Nanobody designs against a pentapeptide repeat protein

The target was Pentapeptide repeats (8 copies), from Corynebacterium, possibly one domain of a larger protein.

Target sequence: MKSVKSGITRPVLKGGMIESISFEGEDLSNLLSGSAYFRLVSFERAVLVKANFIGSEFKGVSFAFADLRRARFDATNAYDCDFRGADVRGALLPGKPEEYAHHEGMIYDETTEFEY

Starting nanobody, numbered sequentially rather than by an antibody scheme: QVQLVESGGGLVQPGGSLRLSCVASGFTISSYSMNWFRQAPGKEREFVAGVGRSGGRTYYADSVKGRFTVSRDDAKNTVYLQMNSLKPEDTGVYYCKRIVRKDGTELWGQGTQVTVSS

This is the structural model for those sequences.
Amino acid sequence: MKSVKSGITRPVLKGGMIESISFEGEDLSNLLSGSAYFRLVSFERAVLVKANFIGSEFKGVSFAFADLRRARFDATNAYDCDFRGADVRGALLPGKPEEYAHHEGMIYDETTEFEY
Amino acid sequence: QVQLVESGGGLVQPGGSLRLSCVASGFTISSYSMNWFRQAPGKEREFVAGVGRSGGRTYYADSVKGRFTVSRDDAKNTVYLQMNSLKPEDTGVYYCKRIVRKDGTELWGQGTQVTVSS
Repeated sequence: MKSVKSGITRPVLKGGMIESISFEGEDLSNLLSGSAYFRLVSFERAVLVKANFIGSEFKGVSFAFADLRRARFDATNAYDCDFRGADVRGALLPGKPEEYAHHEGMIYDETTEFEY
Repeated sequence: QVQLVESGGGLVQPGGSLRLSCVASGFTISSYSMNWFRQAPGKEREFVAGVGRSGGRTYYADSVKGRFTVSRDDAKNTVYLQMNSLKPEDTGVYYCKRIVRKDGTELWGQGTQVTVSS
């Protein structure tokens, strides 16, 4: 995975199982990670602006305090996921906050969409 | 017994069409989003298309946009995938999956083989 510089390279997490790994605090802006299966993964405090997770699955994943502005969770499933303090303005998120394991302090507004 | 059963796969020439069905039994699909995935030999499963609850939004992988259409008929407890303009790279086993957020259970069908070959 390479750092994005001037928008010419996107970080990529290829499909398949991504398990028991921490990306805490990582800058993963514009991440392409569709059709992946995330289990017991931390994106705590990660920068995930415009990340694209289309068709991915999340079990026991933390997005606590992550920057998820404009992230896309189209057609995803999120079970036992932590969104505390995440900034989700402009994002499309799976389900509704009351369905998440934790959602206290999420930052959202009228630009945020929830897919249920 | 709760299950999903896919059907409608087969051998087809490039440019051809197939319509896949996914019939649910043991539960009603009306409360669930439903996705289609596929897996070619030696590759990971990949998302193909999905449909939200009760005639909700549809979603497509870039590789199938404009060629595939996902739909649901809740009265028949069935999800469909209409596949047009098929290409050899669409070859694989196609699975449907129920999306459940509450309890982490996974429900996949057993799959139906699609082979696109000249």

All structures and binding changes here came from a model's prediction of each variant's interface, and none was measured.

The first design, E106I in CDR3, had far lower predicted affinity than the start. E106 had formed a salt bridge with target K59 and a hydrogen bond with target Y37. Isoleucine can make neither, which probably explains why the model could no longer place the binder reliably.

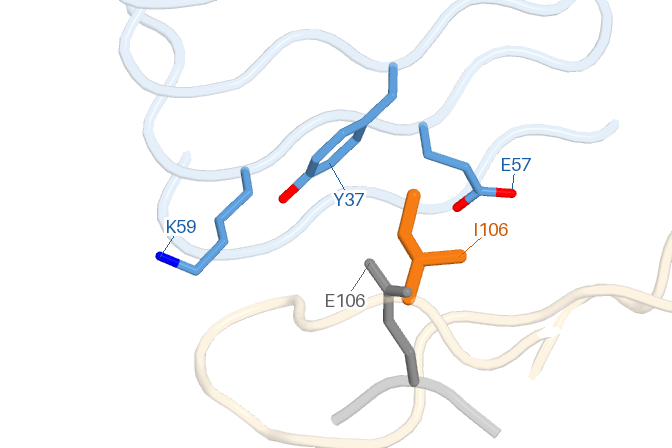
E106I near target Y37, E57 and K59, with the old side chain gray, the new one orange and target residues blue. In every panel, a dashed line is a polar contact in that particular model; the description keeps to bonds found in a majority of the models.

With G52R+R57K in CDR2, predicted affinity increased, and this became the running best. R52 reached target E115 and took over the salt bridge to target E113 from position 57, where lysine made no lasting contact. Binder F47 lost its packing against target S35. A positive side chain reaching both glutamates plausibly helped, though the swaps were not tested separately.

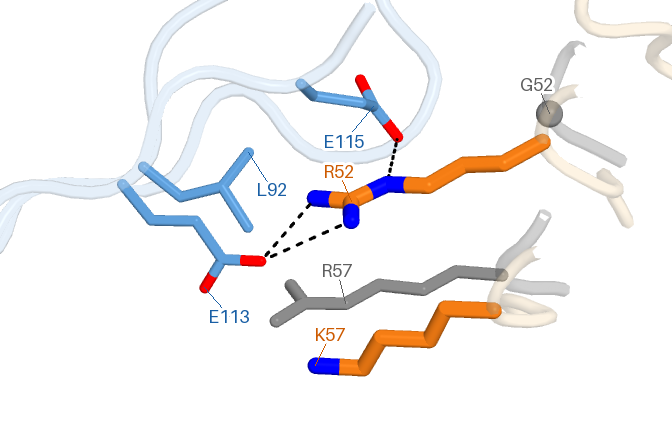
G52R+R57K with target L92, E113 and E115.

Y59V in CDR2 left predicted affinity about the same and was not kept. Valine still lay against target D74 and A75 but gave up the tyrosine's contact with target E115, including a hydrogen bond. That bond appeared dispensable here.

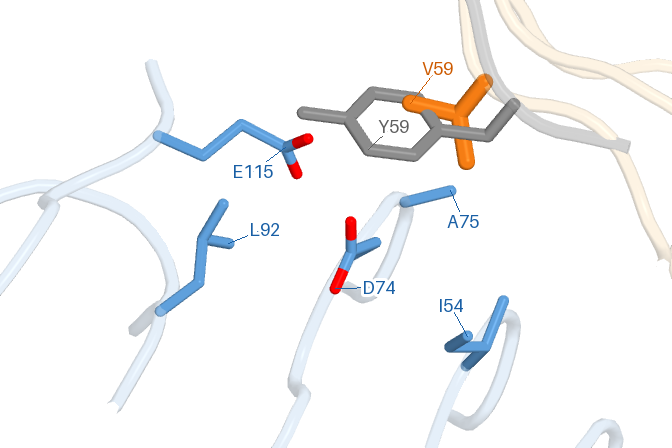
Y59V with target I54, D74, A75, L92 and E115.

The calculation disfavored D103Y+G104V in CDR3. D103 had only grazed target Y79, while the backbone of G104 had hydrogen-bonded to target K59. The new complex was too uncertain for its contacts to be read, although a branched valine may have restricted a loop shape that glycine allowed.

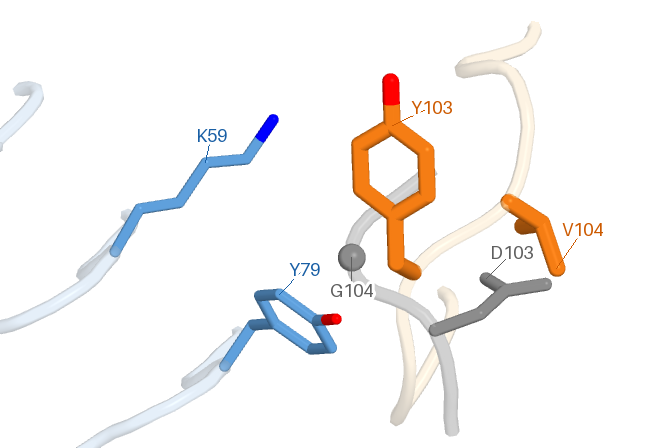
D103Y+G104V with target K59 and Y79.

S33N+Y59V+K102G+D103S, spread over all three CDRs, was computed to be favorable and became the running best. V59 touched target I54 as well as D74 and A75. N33 made no stable contact, and G102 and S103 only brushed target Y79, like their predecessors. Binder R52 lost its salt bridge to target E113, and binder R101 lost target T76 and P94. These contacts did not explain the gain. Since Y59V alone had been neutral, the other swaps or the combination presumably mattered.

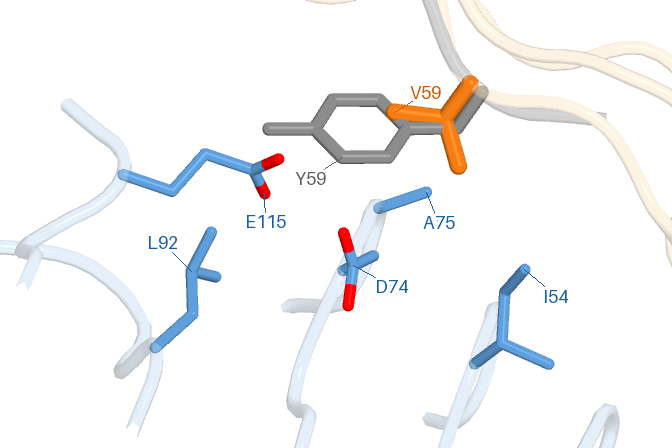
Y59V with target I54, D74, A75, L92 and E115.

Predicted affinity was higher again with G104P in CDR3, which was carried forward. Where glycine had no consistent partner, proline rested against the ring of target Y79, and the backbones of binder G102 and S103 gained hydrogen bonds to target N77. Proline probably offered a nonpolar face to the tyrosine while holding the loop in a suitable shape.

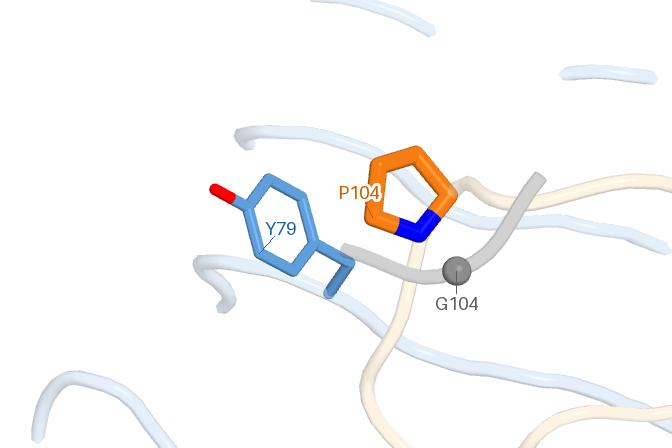
G104P with target Y79, the old binder superimposed on the new pose.

V59Y+P104G, restoring two starting residues, was much less likely to bind, by the model. Y59 regained its hydrogen bond to target E115 but left target I54. G104 lost target Y79, binder G102 and S103 lost their bonds to target N77, and binder E106 lost its bond to target Y37. Position 59 had tolerated either residue earlier, so removing the proline was the likelier cause.

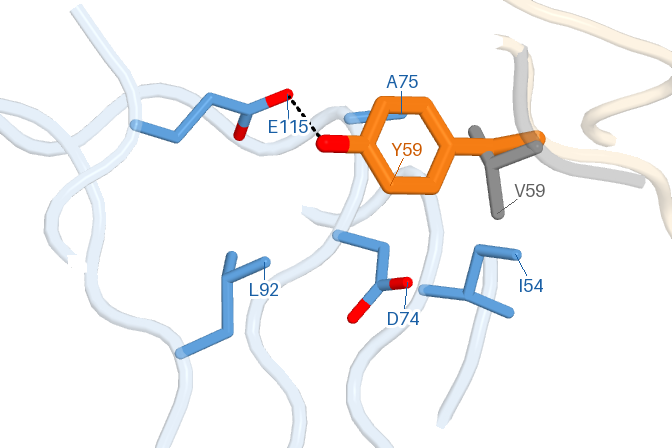
V59Y with target I54, D74, A75, L92 and E115.

For N33L+N35K in CDR1, predicted affinity decreased sharply. L33 met target A75, and K35 kept the asparagine's hydrogen bond to the A75 backbone while adding a salt bridge to target E57. However, binder E106 came away from target Y37, and binder V59 from target I54. The longer lysine may have shifted the binder, at a cost the new salt bridge did not repay.

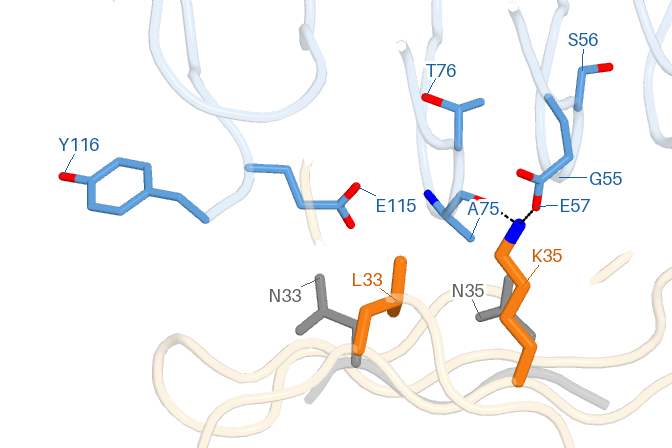
N33L+N35K with target G55, S56, E57, A75, T76, E115 and Y116.

S103G+P104G in CDR3 gave lower predicted affinity. Position 103 lost its backbone hydrogen bond to target N77, and both glycines merely skimmed target Y79. Following G102, they probably left the loop too flexible.

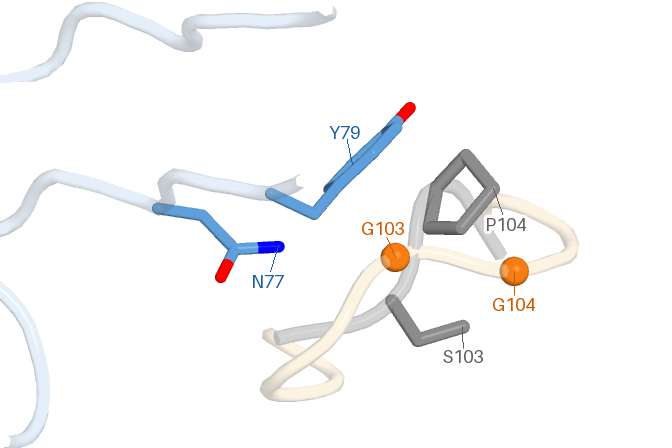
S103G+P104G with target N77 and Y79.

R53K+V100R+S103W+P104G, in CDR2 and CDR3, was strongly disfavored by the calculation. K53 gained a hydrogen bond to the backbone of target Y116, and R100 kept valine's backbone bond to target N77. W103 traded its own N77 bond for packing against target K59 and Y79, while G104 lost Y79. Binder I99 also left N77. The tryptophan did not appear to make up for the proline, but no single swap could be blamed.

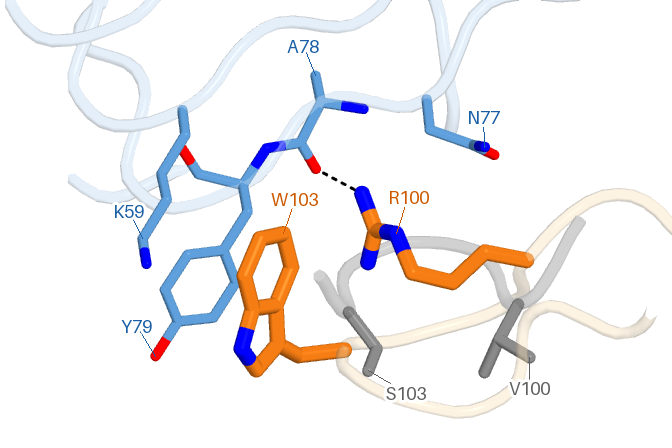
S103W+V100R with target K59, N77, A78 and Y79.

R52F+G102H, also in CDR2 and CDR3, had much lower predicted affinity. F52 still touched target E115 but could not keep the salt bridge that R52 had by then formed with it. H102 retained the backbone bond to target N77, added hydrogen bonds to target A78 and E99, and reached target G95 and Y100. The lost charge pair may have outweighed these additions, or histidine may have strained the loop.

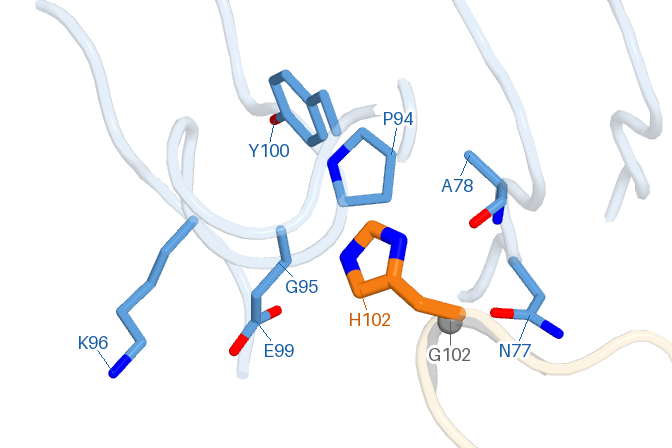
G102H with target N77, A78, P94, G95, K96, E99 and Y100.

R101W+P104G in CDR3 was computed to be very unfavorable. R101 had formed a salt bridge with target E99 and lain against target G95 and Y116. Tryptophan instead hydrogen-bonded to the backbone of target T76 and settled among target N77, A78, F83, P94 and Y100. G104 hardly reached target Y79, and binder G102 and S103 again lost their N77 bonds. The added nonpolar contact apparently could not offset losing both charge and proline.

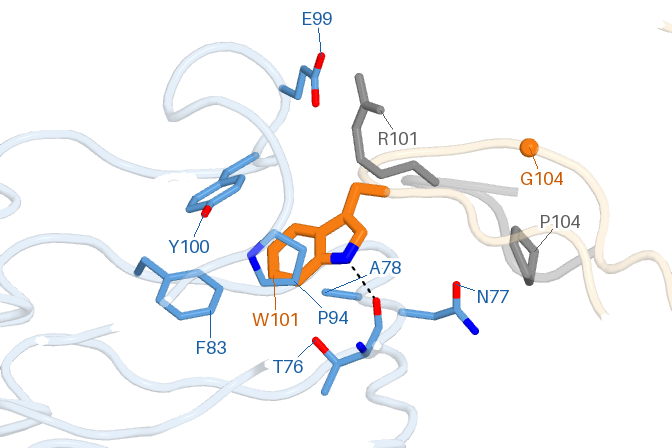
R101W+P104G with target T76, N77, A78, F83, P94, E99 and Y100.

Predicted affinity was essentially unchanged by R101K, and the running best kept its arginine. Lysine exchanged the salt bridge with target E99 for one with target E115, stayed against target Y116 and hydrogen-bonded to the T76 and E115 backbones. This suggested that a long, positive side chain could use either glutamate.

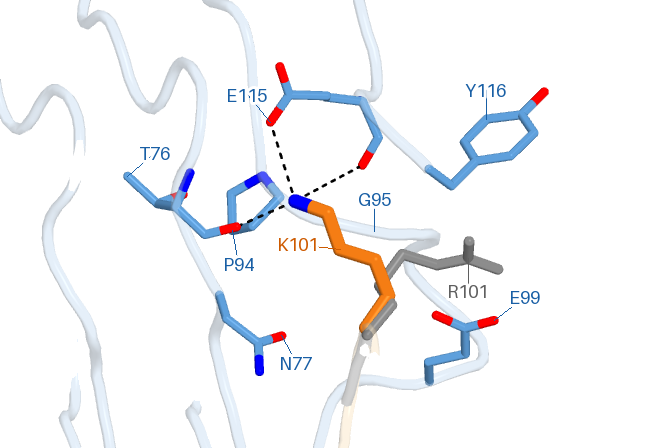
R101K with target T76, N77, P94, G95, E99, E115 and Y116.

I99Y+S103T in CDR3 made binding far less likely, by the model. Y99 left target N77 for A75 and T76, and the backbone bond at position 103 moved from N77 to target Y79. Binder V100 lost its N77 bond too, and binder N35 its bond to target A75. The bulkier residues seemed to have pushed the loop out of register around N77.

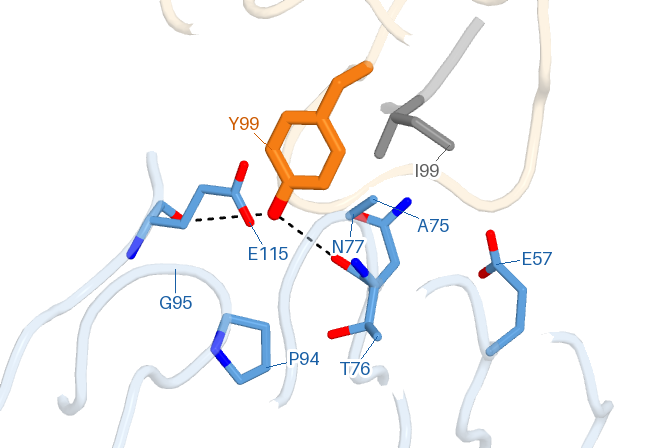
I99Y with target E57, A75, T76, N77, P94, G95 and E115.

The calculation favored R53S+T105I, which became the running best. In CDR2, R53 had only fringed target Y116, and serine had no stable contact. Neither residue at CDR3 position 105 engaged the target, and binder E106 moved near the like-charged target E57. The contacts offered no explanation for the gain.

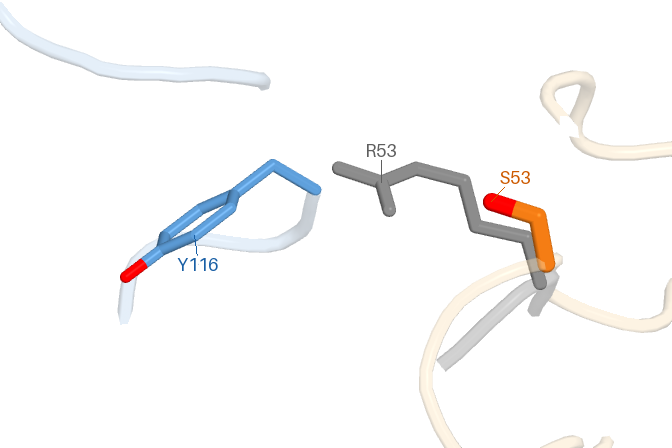
R53S with target Y116.

With I99S+R101V in CDR3, predicted affinity decreased steeply. S99 lost isoleucine's packing against target N77. V101 touched target P94 and G95 but gave up Y116 and the E99 salt bridge. Binder N35 and E106 also lost their bonds to target A75 and Y37, respectively, so shortening both side chains may have loosened the wider interface.

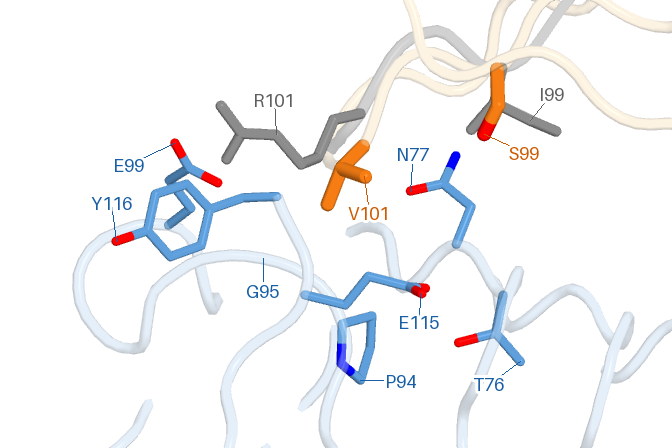
I99S+R101V with target T76, N77, P94, G95, E99, E115 and Y116.

R101N+P104D in CDR3 came out far lower in predicted affinity. N101 lost the salt bridge to target E99 and made only glancing contact with target Y79 and D80. D104 formed a salt bridge with target K59 but lacked proline's contact with Y79, and the N77 bonds from binder G102 and S103 disappeared. The new charge pair seemed a poor substitute for the old loop shape.

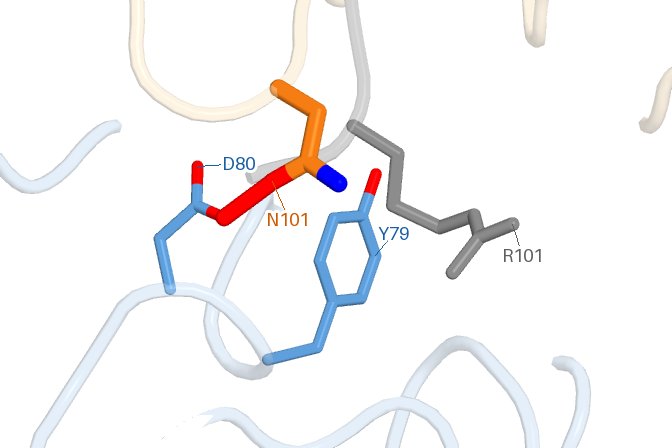
R101N with target Y79 and D80, the old binder superimposed on the new pose.

R52P+R101Y, in CDR2 and CDR3, was heavily disfavored by the calculation. P52 lost target E115, and Y101 lay against target N77, P94 and G95 without the E99 salt bridge. Binder K57 also lost the salt bridge it had acquired with target E113, and binder E106 left target Y37. Losing the charge pairs across this acidic patch probably drove the decline.

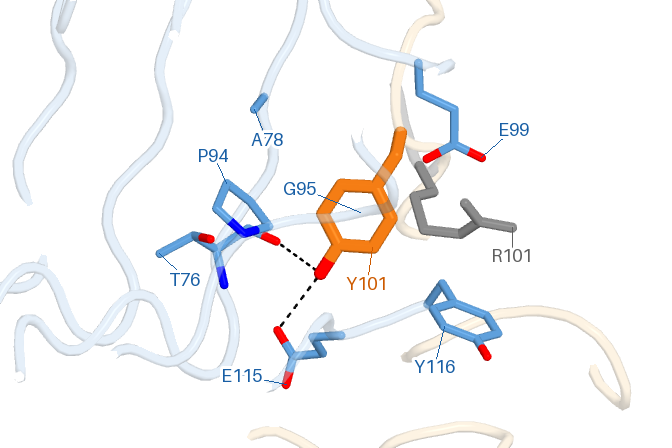
R101Y with target T76, A78, P94, G95, E99, E115 and Y116.

The overall best design carried S33N+G52R+R53S+R57K+Y59V+K102G+D103S+G104P+T105I. Its interface was confidently modelled, and its predicted affinity was far higher than that of the start.

Final sequence: QVQLVESGGGLVQPGGSLRLSCVASGFTISSYNMNWFRQAPGKEREFVAGVRSSGGKTVYADSVKGRFTVSRDDAKNTVYLQMNSLKPEDTGVYYCKRIVRGSPIELWGQGTQVTVSS

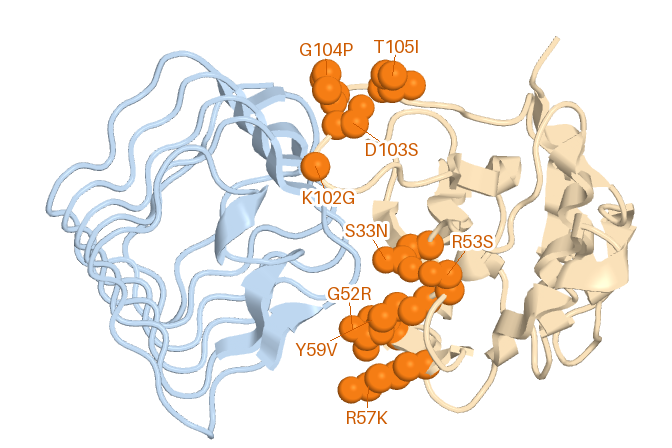
The whole final complex, with the target pale blue, the binder pale orange and side chains that differ from the start as orange spheres.

For this target, the predictions favored a CDR3 shaped around target N77, with binder I99 against it and backbone hydrogen bonds from binder V100, G102 and S103. The clearest single-swap evidence supported proline at 104, beside target Y79, and glutamate at 106, paired with target K59 and Y37. The predictions also favored positive side chains facing target E99, E113 and E115, supplied by binder R101, K57 and R52, with lysine serving equally at 101. Binder N35 and F47 held the region around target A75, binder K97 paired with target E57, and position 59 accepted valine or tyrosine.

The designs to avoid, by the model, were those that removed the acid at 106, the proline at 104 or the charge at 52 or 101, replaced I99, lengthened N35, or put bulky residues at 102 or 103. Most of those swaps were tested only in combination, so their individual costs remained uncertain. New salt bridges or aromatic contacts did not raise predicted affinity when they came at the expense of this arrangement.